Side-chain swaps in a minibinder for a DUF2299 protein

The target is a DUF2299 family protein, or possibly one domain of it, from a Candidatus Lokiarchaeota archaeon. Its site combines an exposed strand edge with a neighbouring helix and loops.

Target: MKNLTEAAILERENLSKIILNDFISDNNDSIKSKYLLVIKSRTSDCLKLTIYPLNNNRIIKITLREEKISNENVNILINILKNLNVLHTSGLTSKGSNLFYECYLNYDLLEIEDQSLGIIGISINKLKDLIKNIKIEEITLNKRIDSKNEQLDSEY

Starting binder, 67 residues: MSEEEKIIEKLLEIAEKAIKKFKKDHYVEIEVDKNGEIIVRIYTYDEDGNSASVEEEFHFKLGEVFN

Here is the predicted structure of the unmutated complex.
């Protein structure tokens, strides 16, 4: 109900094929990312898109929601977030009686689940211990351009 | 399908053209206000990758995007 941001990952090649065909062939001299992360946020009277080039076709979104959080736990939260090397954040906001935060991490689920991979896994576990209402999602390649249904077929 | 989705696709086209102009790891921020004013900001990462600064900023009207 209270998403501050929405995101999708697109292939740059598919975007070019739909909109501009000659764009790619002229400028493939340098290293380019293969994907775009598109994050939509709406604030006040403004639609904002933030577009990140990505080499990965997946990214992690973390959604934190807490109705009351102590000042002590806010400080702990901020320190944990510093260790996550966040790519993009909604910022820490409050809406009504709810405290809300969303962030995007350029890691995959294996990096998050394998706590032996160092500080990222440890920090995620600390975050889970601190915030009861936490959602960790993997955002993967969006094939909407190839399919008429907004919801991709998952019947593999 | 929706008007918002069509606008987003056009804004993505602008973003690709902006990124093409700068060949390094950049990201693009596009704001569209209710008056149809579009601000495109191209950010470049610092060497640590922790923060970014505006490399260039462009201003358009929505009608100029659909040429």
């Amino acid at each position: 109900m209270k998403n501050l941001t929405e995101a999708a990952i697109l292939e740059r090649e598919n975007l070019s094929k739909i909109i501009l065909n000659d764009f790619i062939s002229d400028n493939n001299d340098s290293i380019k990312s293969k994907y775009l992360l598109v994050i939509k946020s709406r604030t006040s009277d403004c639609l904002k898109l933030t577009i990140y080039p990505l080499n990965n076709n997946r990214i992690i979104k973390i959604t934190l929601r807490e109705e009351k959080i102590s000042n002590e736990n806010v400080n702990i939260l901020i320190n944990i977030l510093k260790n996550l090397n966040v790519l993009h954040t909604s910022g820490l906001t409050s809406k009504g009686s709810n405290l809300f935060y969303e962030c995007y991490l350029n890691y995959d689920l294996l990096e998050i689940e394998d706590q032996s991979l160092g500080i990222i896994g440890i920090s995620i576990n600390k975050l889970k211990d601190l915030i009861k209402n936490i959602k960790i999602e993997e955002i993967t390649l969006n094939k909407r351009i190839d399919s008429k249904n907004e919801q991709l077929d998952s019947e593999y | 399908m929706s008007e918002e989705e069509k606008i987003i696709e056009k804004l993505l086209e602008i973003a690709e053209k902006a990124i093409k102009k700068f060949k390094k790891d950049h990201y693009v921020e596009i704001e569209v206000d209710k008056n149809g004013e579009i601000i495109v900001r191209i950010y470049t990462y610092d060497e640590d990758g922790n923060s970014a600064s505006v490399e260039e900023e462009f201003h358009f009207k929505l009608g100029e995007v659909f040429n």

Binder residues V28, I30 and V32 form backbone hydrogen bonds with target I51, L49 and L47, while the binder's first helix lies alongside. All structures and effects on binding here are computed, not measured. Each mutant carries swaps in the binder and is compared with the baseline, the best design so far.

What does E9L/K24D do? E9, in the first helix, grazes target I19, and K24, in the following loop, has no lasting target contact.

Prediction: The mutant binds more tightly and becomes the baseline. L9 makes no steady contact, while D24 forms a salt bridge with target R12, hydrogen-bonds to the S33 backbone and rests against P53. An acid facing arginine plausibly explains the gain, though neither swap is tested alone.

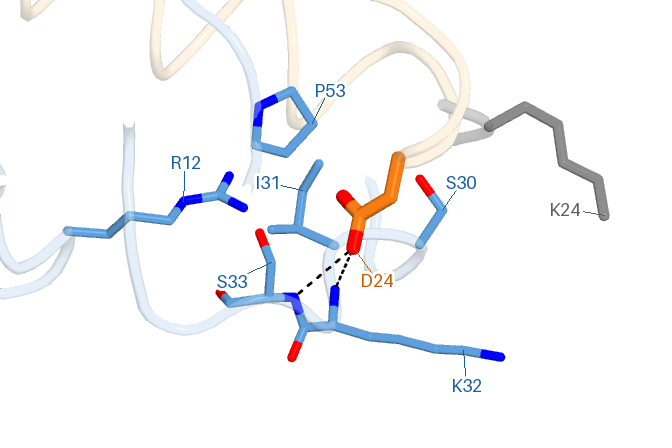
K24D near target R12, S33 and P53, with the old side chain gray, the new one orange and target residues blue. Throughout, dashed lines are the polar contacts of just the one model drawn; the description keeps to bonds found in a majority of the models.

How does L9F fare? The helical L9 has no regular partner on the target.

Prediction: The swap is harmless but brings no gain, so L9 stays. F9 reaches target N149 and binder I8 meets target L152, contacts that apparently add little.

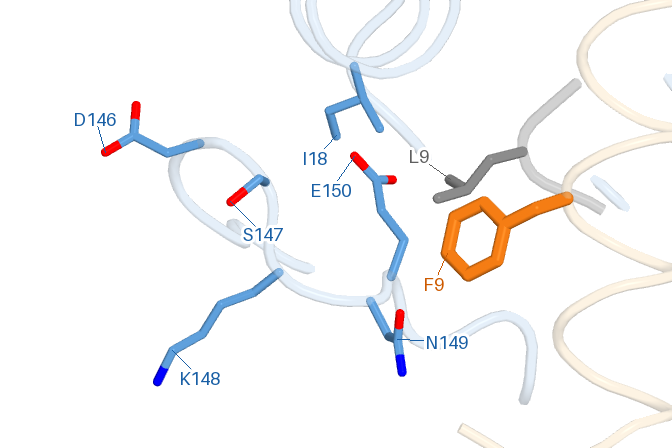
L9F with target I18 and N149.

What about K17H/K20M, both in the first helix? K17 forms a salt bridge with target D22, and K20 brushes target R12, N27 and N28.

Prediction: Binding is about the same, and the baseline stands. H17 leans on target L20, while M20 skims target R12, N27 and K32. That salt bridge seems replaceable.

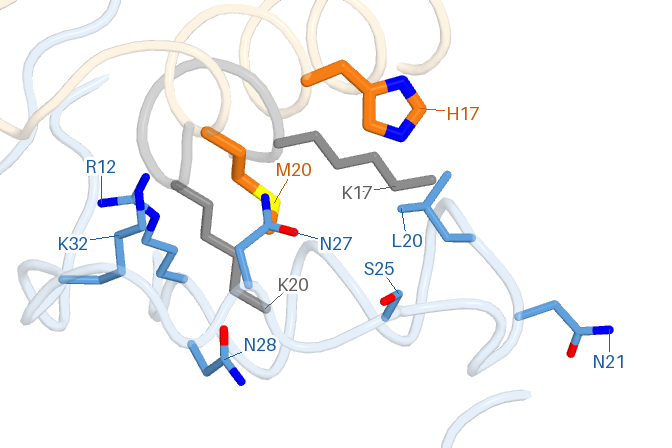
K17H/K20M with target R12, L20, N27 and K32.

What follows from E4D/K10R in the same helix? E4 pairs with target R42, while K10 holds no steady contact.

Prediction: This mutant binds more weakly and is dropped. Neither new residue engages the target, and binder E16 loses its salt bridge with target R12. Aspartate may be too short to reach target R42, but the two swaps are confounded.

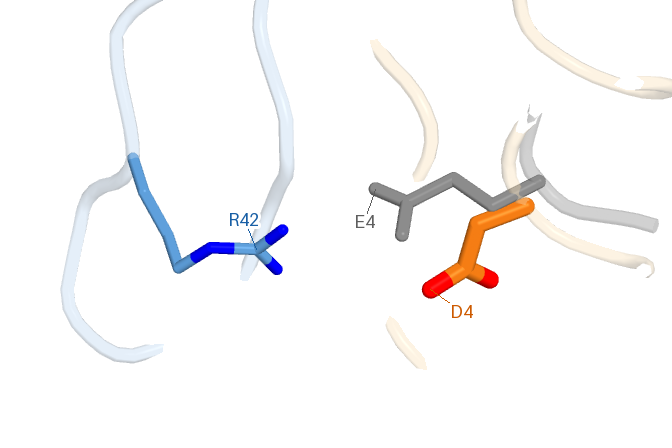
E4D and target R42.

How does M1T/K21Y compare? Neither M1 at the chain's start nor K21 at the helix's end touches the target consistently.

Prediction: The pair is inferior by the score and is set aside. The new residues also lack partners, yet binder A15 loses target I51, and binder D24 loses its bridge to target R12. Any effect appears indirect.

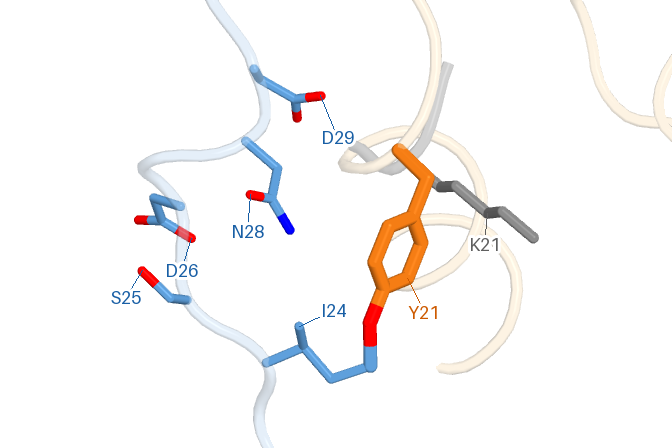
K21Y near target I24, D26 and N28.

What happens with L12S? L12 extends from the helix onto target L15 and V38.

Prediction: Binding is far weaker, and L12 stays. The binder can no longer be placed with confidence. Small, polar serine probably cannot cover the hydrophobic patch that leucine fills.

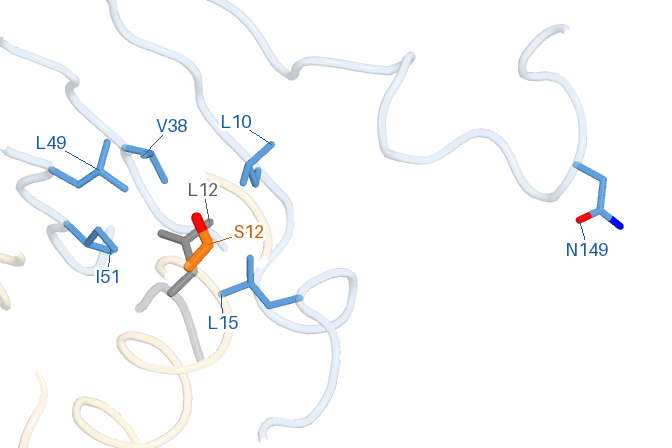
L12S with target L15, V38, L49 and I51.

What does E4D do alone? The baseline's E4 makes the salt bridge to target R42.

Prediction: The swap is very harmful and is discarded. D4 finds no stable partner. It keeps the charge but is one methylene shorter, so reach seems essential. The contacts do not explain why the loss was smaller alongside K10R.

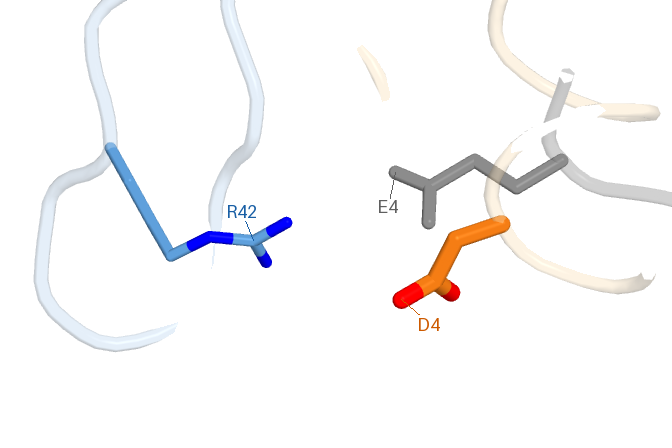
E4D shown with target R42.

And K21Y alone? The helical K21 has no persistent target contact.

Prediction: The mutant is inferior by the score, so lysine remains. Y21 gains no partner, and binder D24 loses both target R12 and P53. Both mutants with Y21 break that salt bridge, suggesting that tyrosine disturbs the adjacent loop.

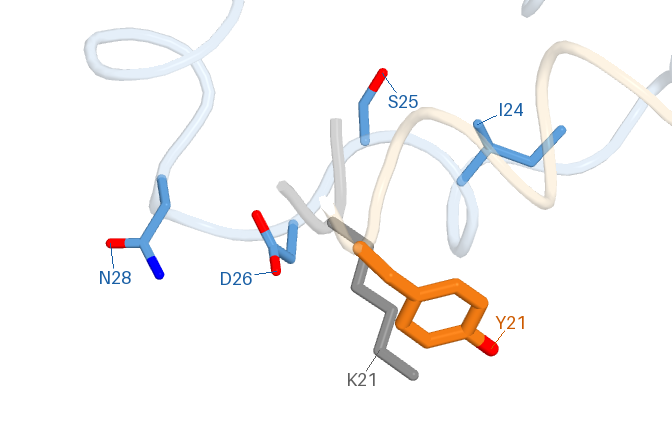
K21Y with target I24, S25, D26 and N28.

What comes of A18L/F66Y? A18 in the first helix and F66 in the second both lack steady target contacts.

Prediction: Together they are harmful, and neither is kept. The replacements do not engage the target either, leaving the loss unexplained by the contacts.

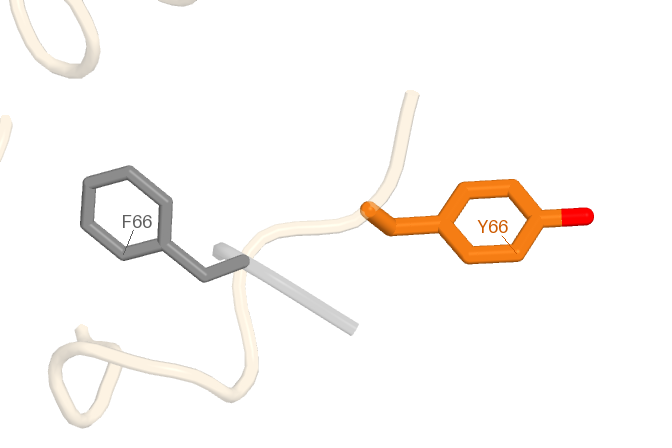
F66Y, with no target residue near enough to draw.

How does I19A perform? I19, late in the first helix, rests on target I51.

Prediction: The design binds more weakly, and I19 is retained. A19 loses that contact and the binder shifts. Binder I8 gains target L49, but binder E4 and A15 lose target R42 and I51, respectively. A larger hydrophobic side chain likely helps seat the helix.

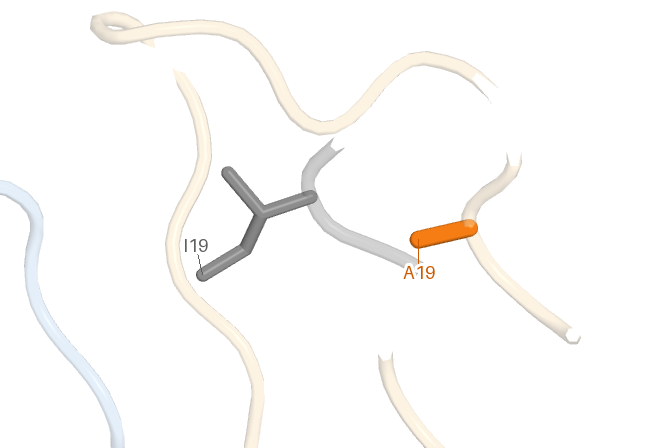
I19A, with no target residue within drawing range.

What is the effect of L12F/I19L? In the helix, L12 covers target L15 and V38, and I19 meets target I51.

Prediction: The combination is inferior by the score and goes no further. F12 keeps leucine's partners and adds target I51, while L19 moves to target P53. The ring may fit poorly despite its added contact, but either swap could be responsible.

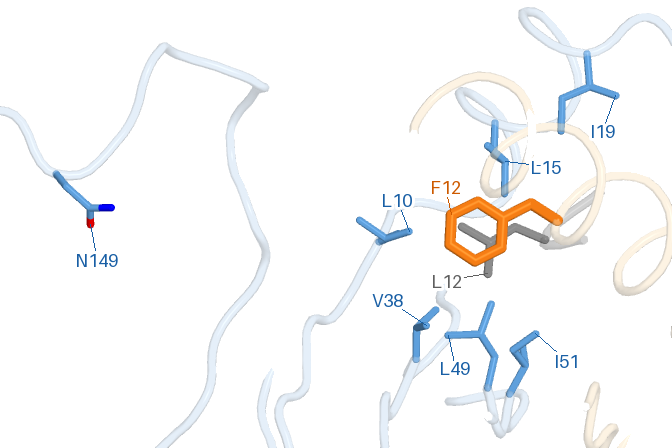
L12F with target L15, V38 and I51.

What does Y45W change? Y45, on the binder's second strand, lightly touches target Y52 and L87.

Prediction: By the score it is level with the baseline, which stays. W45 lies more fully against both residues, but this extra packing seems to matter little.

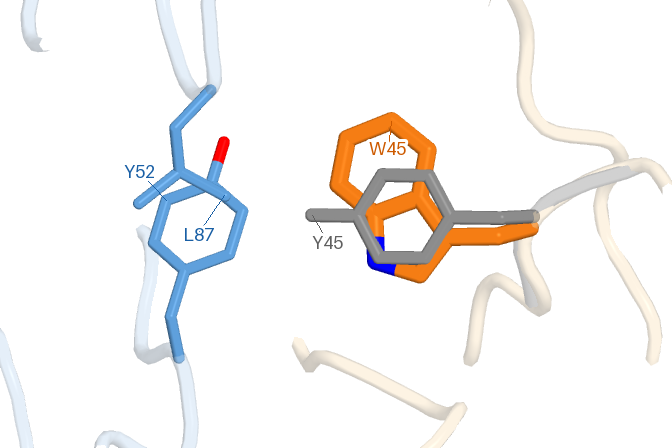
Y45W beside target Y52 and L87.

What about K20R? The helical K20 makes glancing contact with target R12, N27 and N28.

Prediction: The swap is helpful and joins the baseline. R20 only grazes target R12, L20, D22, I24 and K32, and binder E13 loses target I19. Arginine's broad, hydrogen-bonding tip may suit these loops, though such faint contacts do not establish why.

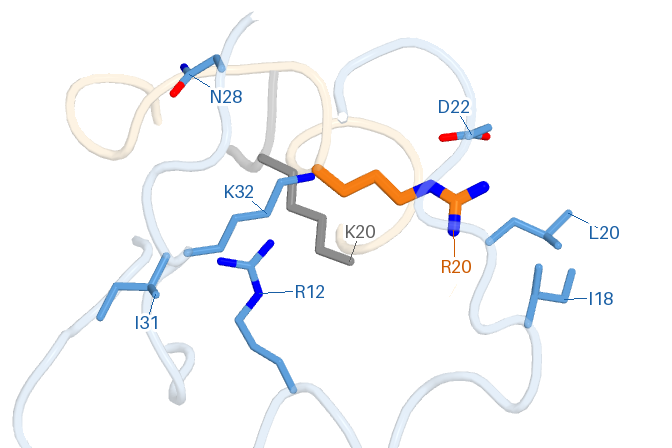
K20R among target R12, L20, D22 and K32.

How does L11M fare? L11 sits in the helix against target L49.

Prediction: The mutant binds more weakly, so L11 remains. M11 touches target L47 as well as L49. Binder E4 gains a bridge to target K40 and binder L12 adds target L10 and L49, while binder E16 stops packing against target R12. Flexible methionine may hold the helix less firmly than leucine.

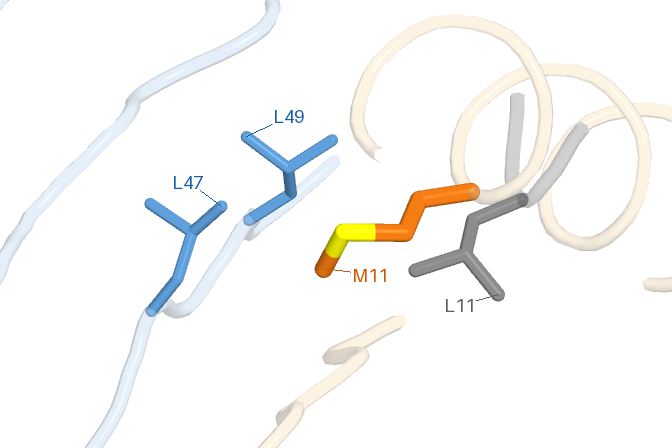
L11M with target L47 and L49.

What results from L12F/I30M? The helical L12 now contacts target V38. I30, on the pairing strand, bonds to the backbone of target L49 and lies against I51.

Prediction: This pair is far inferior by the score and is not kept. The binder shifts, with F12 on target L10 and V38 and binder D24 against target S33. M30 keeps the backbone bond but trades target I51 for L49. Both mutants with F12 lose ground, casting suspicion on the ring without isolating it.

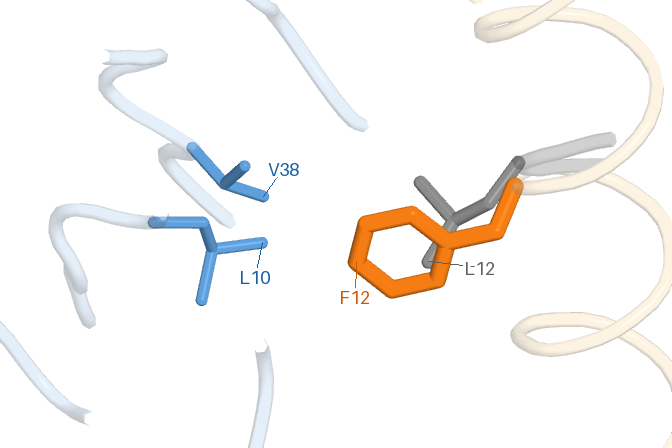
L12F with target L10 and V38.

How does E13L/I30L compare? E13 in the helix skims target L15, and I30 has its backbone bond to target L49 and side-chain contact with I51.

Prediction: Binding is weaker, and the baseline holds. L13 reaches target I19, and other contacts rearrange. Like M30, L30 keeps the backbone bond but loses target I51. Isoleucine's beta-branched shape may suit this strand better, although neither replacement is tested alone.

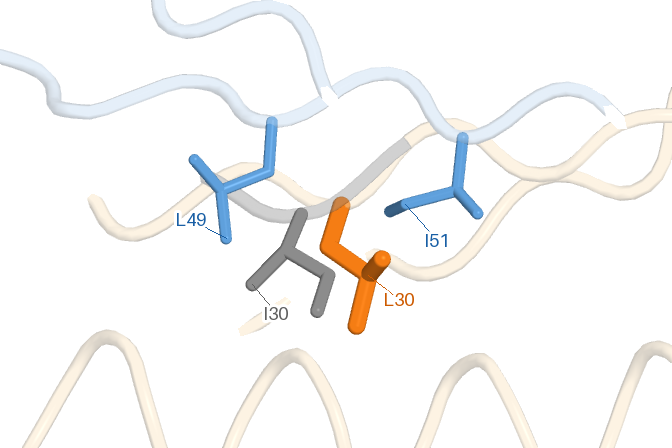
I30L with target L49 and I51.

What does I19L/Y27F do? The helical I19 now just brushes target R12 and L36, while Y27, on the pairing strand, lies on target T50 and Y52.

Prediction: The mutant binds more tightly, and both swaps are kept. L19 settles on target P53, and F27 preserves tyrosine's partners, suggesting that the hydroxyl is dispensable. Binder E4 gains a bridge to target K40, binder E16 meets target I19, and binder F22 makes a backbone hydrogen bond with target K32. Credit cannot be divided, especially since I19L also appeared in an inferior mutant.

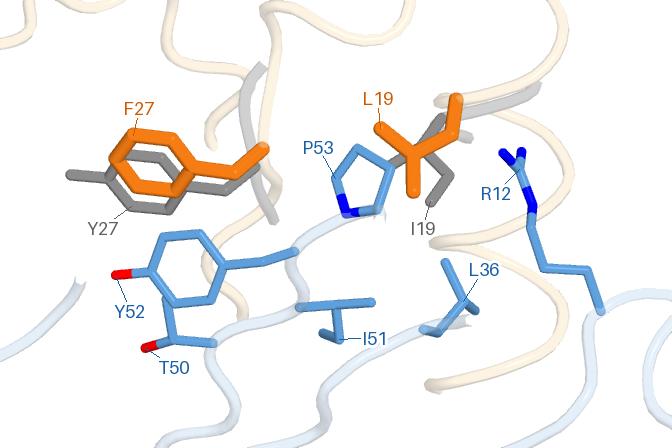
I19L/Y27F with target T50, Y52 and P53.

The best design carries E9L/I19L/K20R/K24D/Y27F. It is predicted to bind far more tightly than the start, with a confidently modelled interface.

Final binder: MSEEEKIILKLLEIAEKALRKFKDDHFVEIEVDKNGEIIVRIYTYDEDGNSASVEEEFHFKLGEVFN

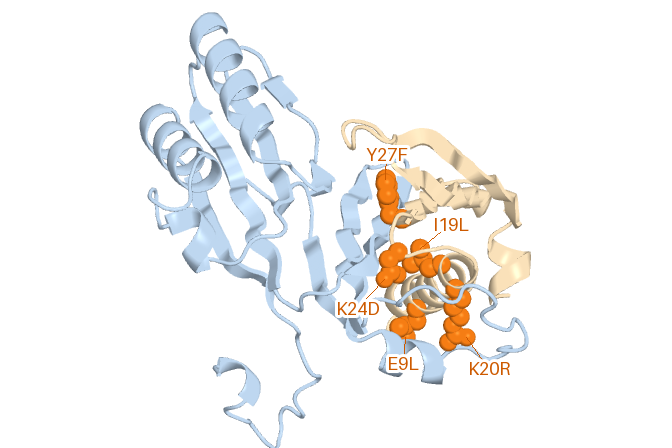
The final complex, with the target pale blue, the binder pale orange and changed side chains as orange spheres.

The predictions favor a binder that pairs V28, I30 and V32 with the target's strand edge and covers the nearby hydrophobic surface. They favor leucine at binder 11 against target L49 and at binder 12 against target L15 and V38. Less certainly, they favor isoleucine at binder 30 on target I51, leucine at 19 on target P53, and an aromatic ring at 27 over target T50 and Y52.

Around this core, the favored design sets acids against the target's basic residues: a long glutamate at binder 4 for target K40 and R42, E16 and D24 for target R12, and E29 for target K48. Arginine is preferred at binder 20, where the final model shows hydrogen bonds to target S16 and K32.

The predictions argue most strongly against D4 and S12 in the binder, and also against M11, A19 and Y21. F12, M30 and L30 are suspect from paired swaps only. Larger rings at binder 9 or 45 add contact without predicted benefit.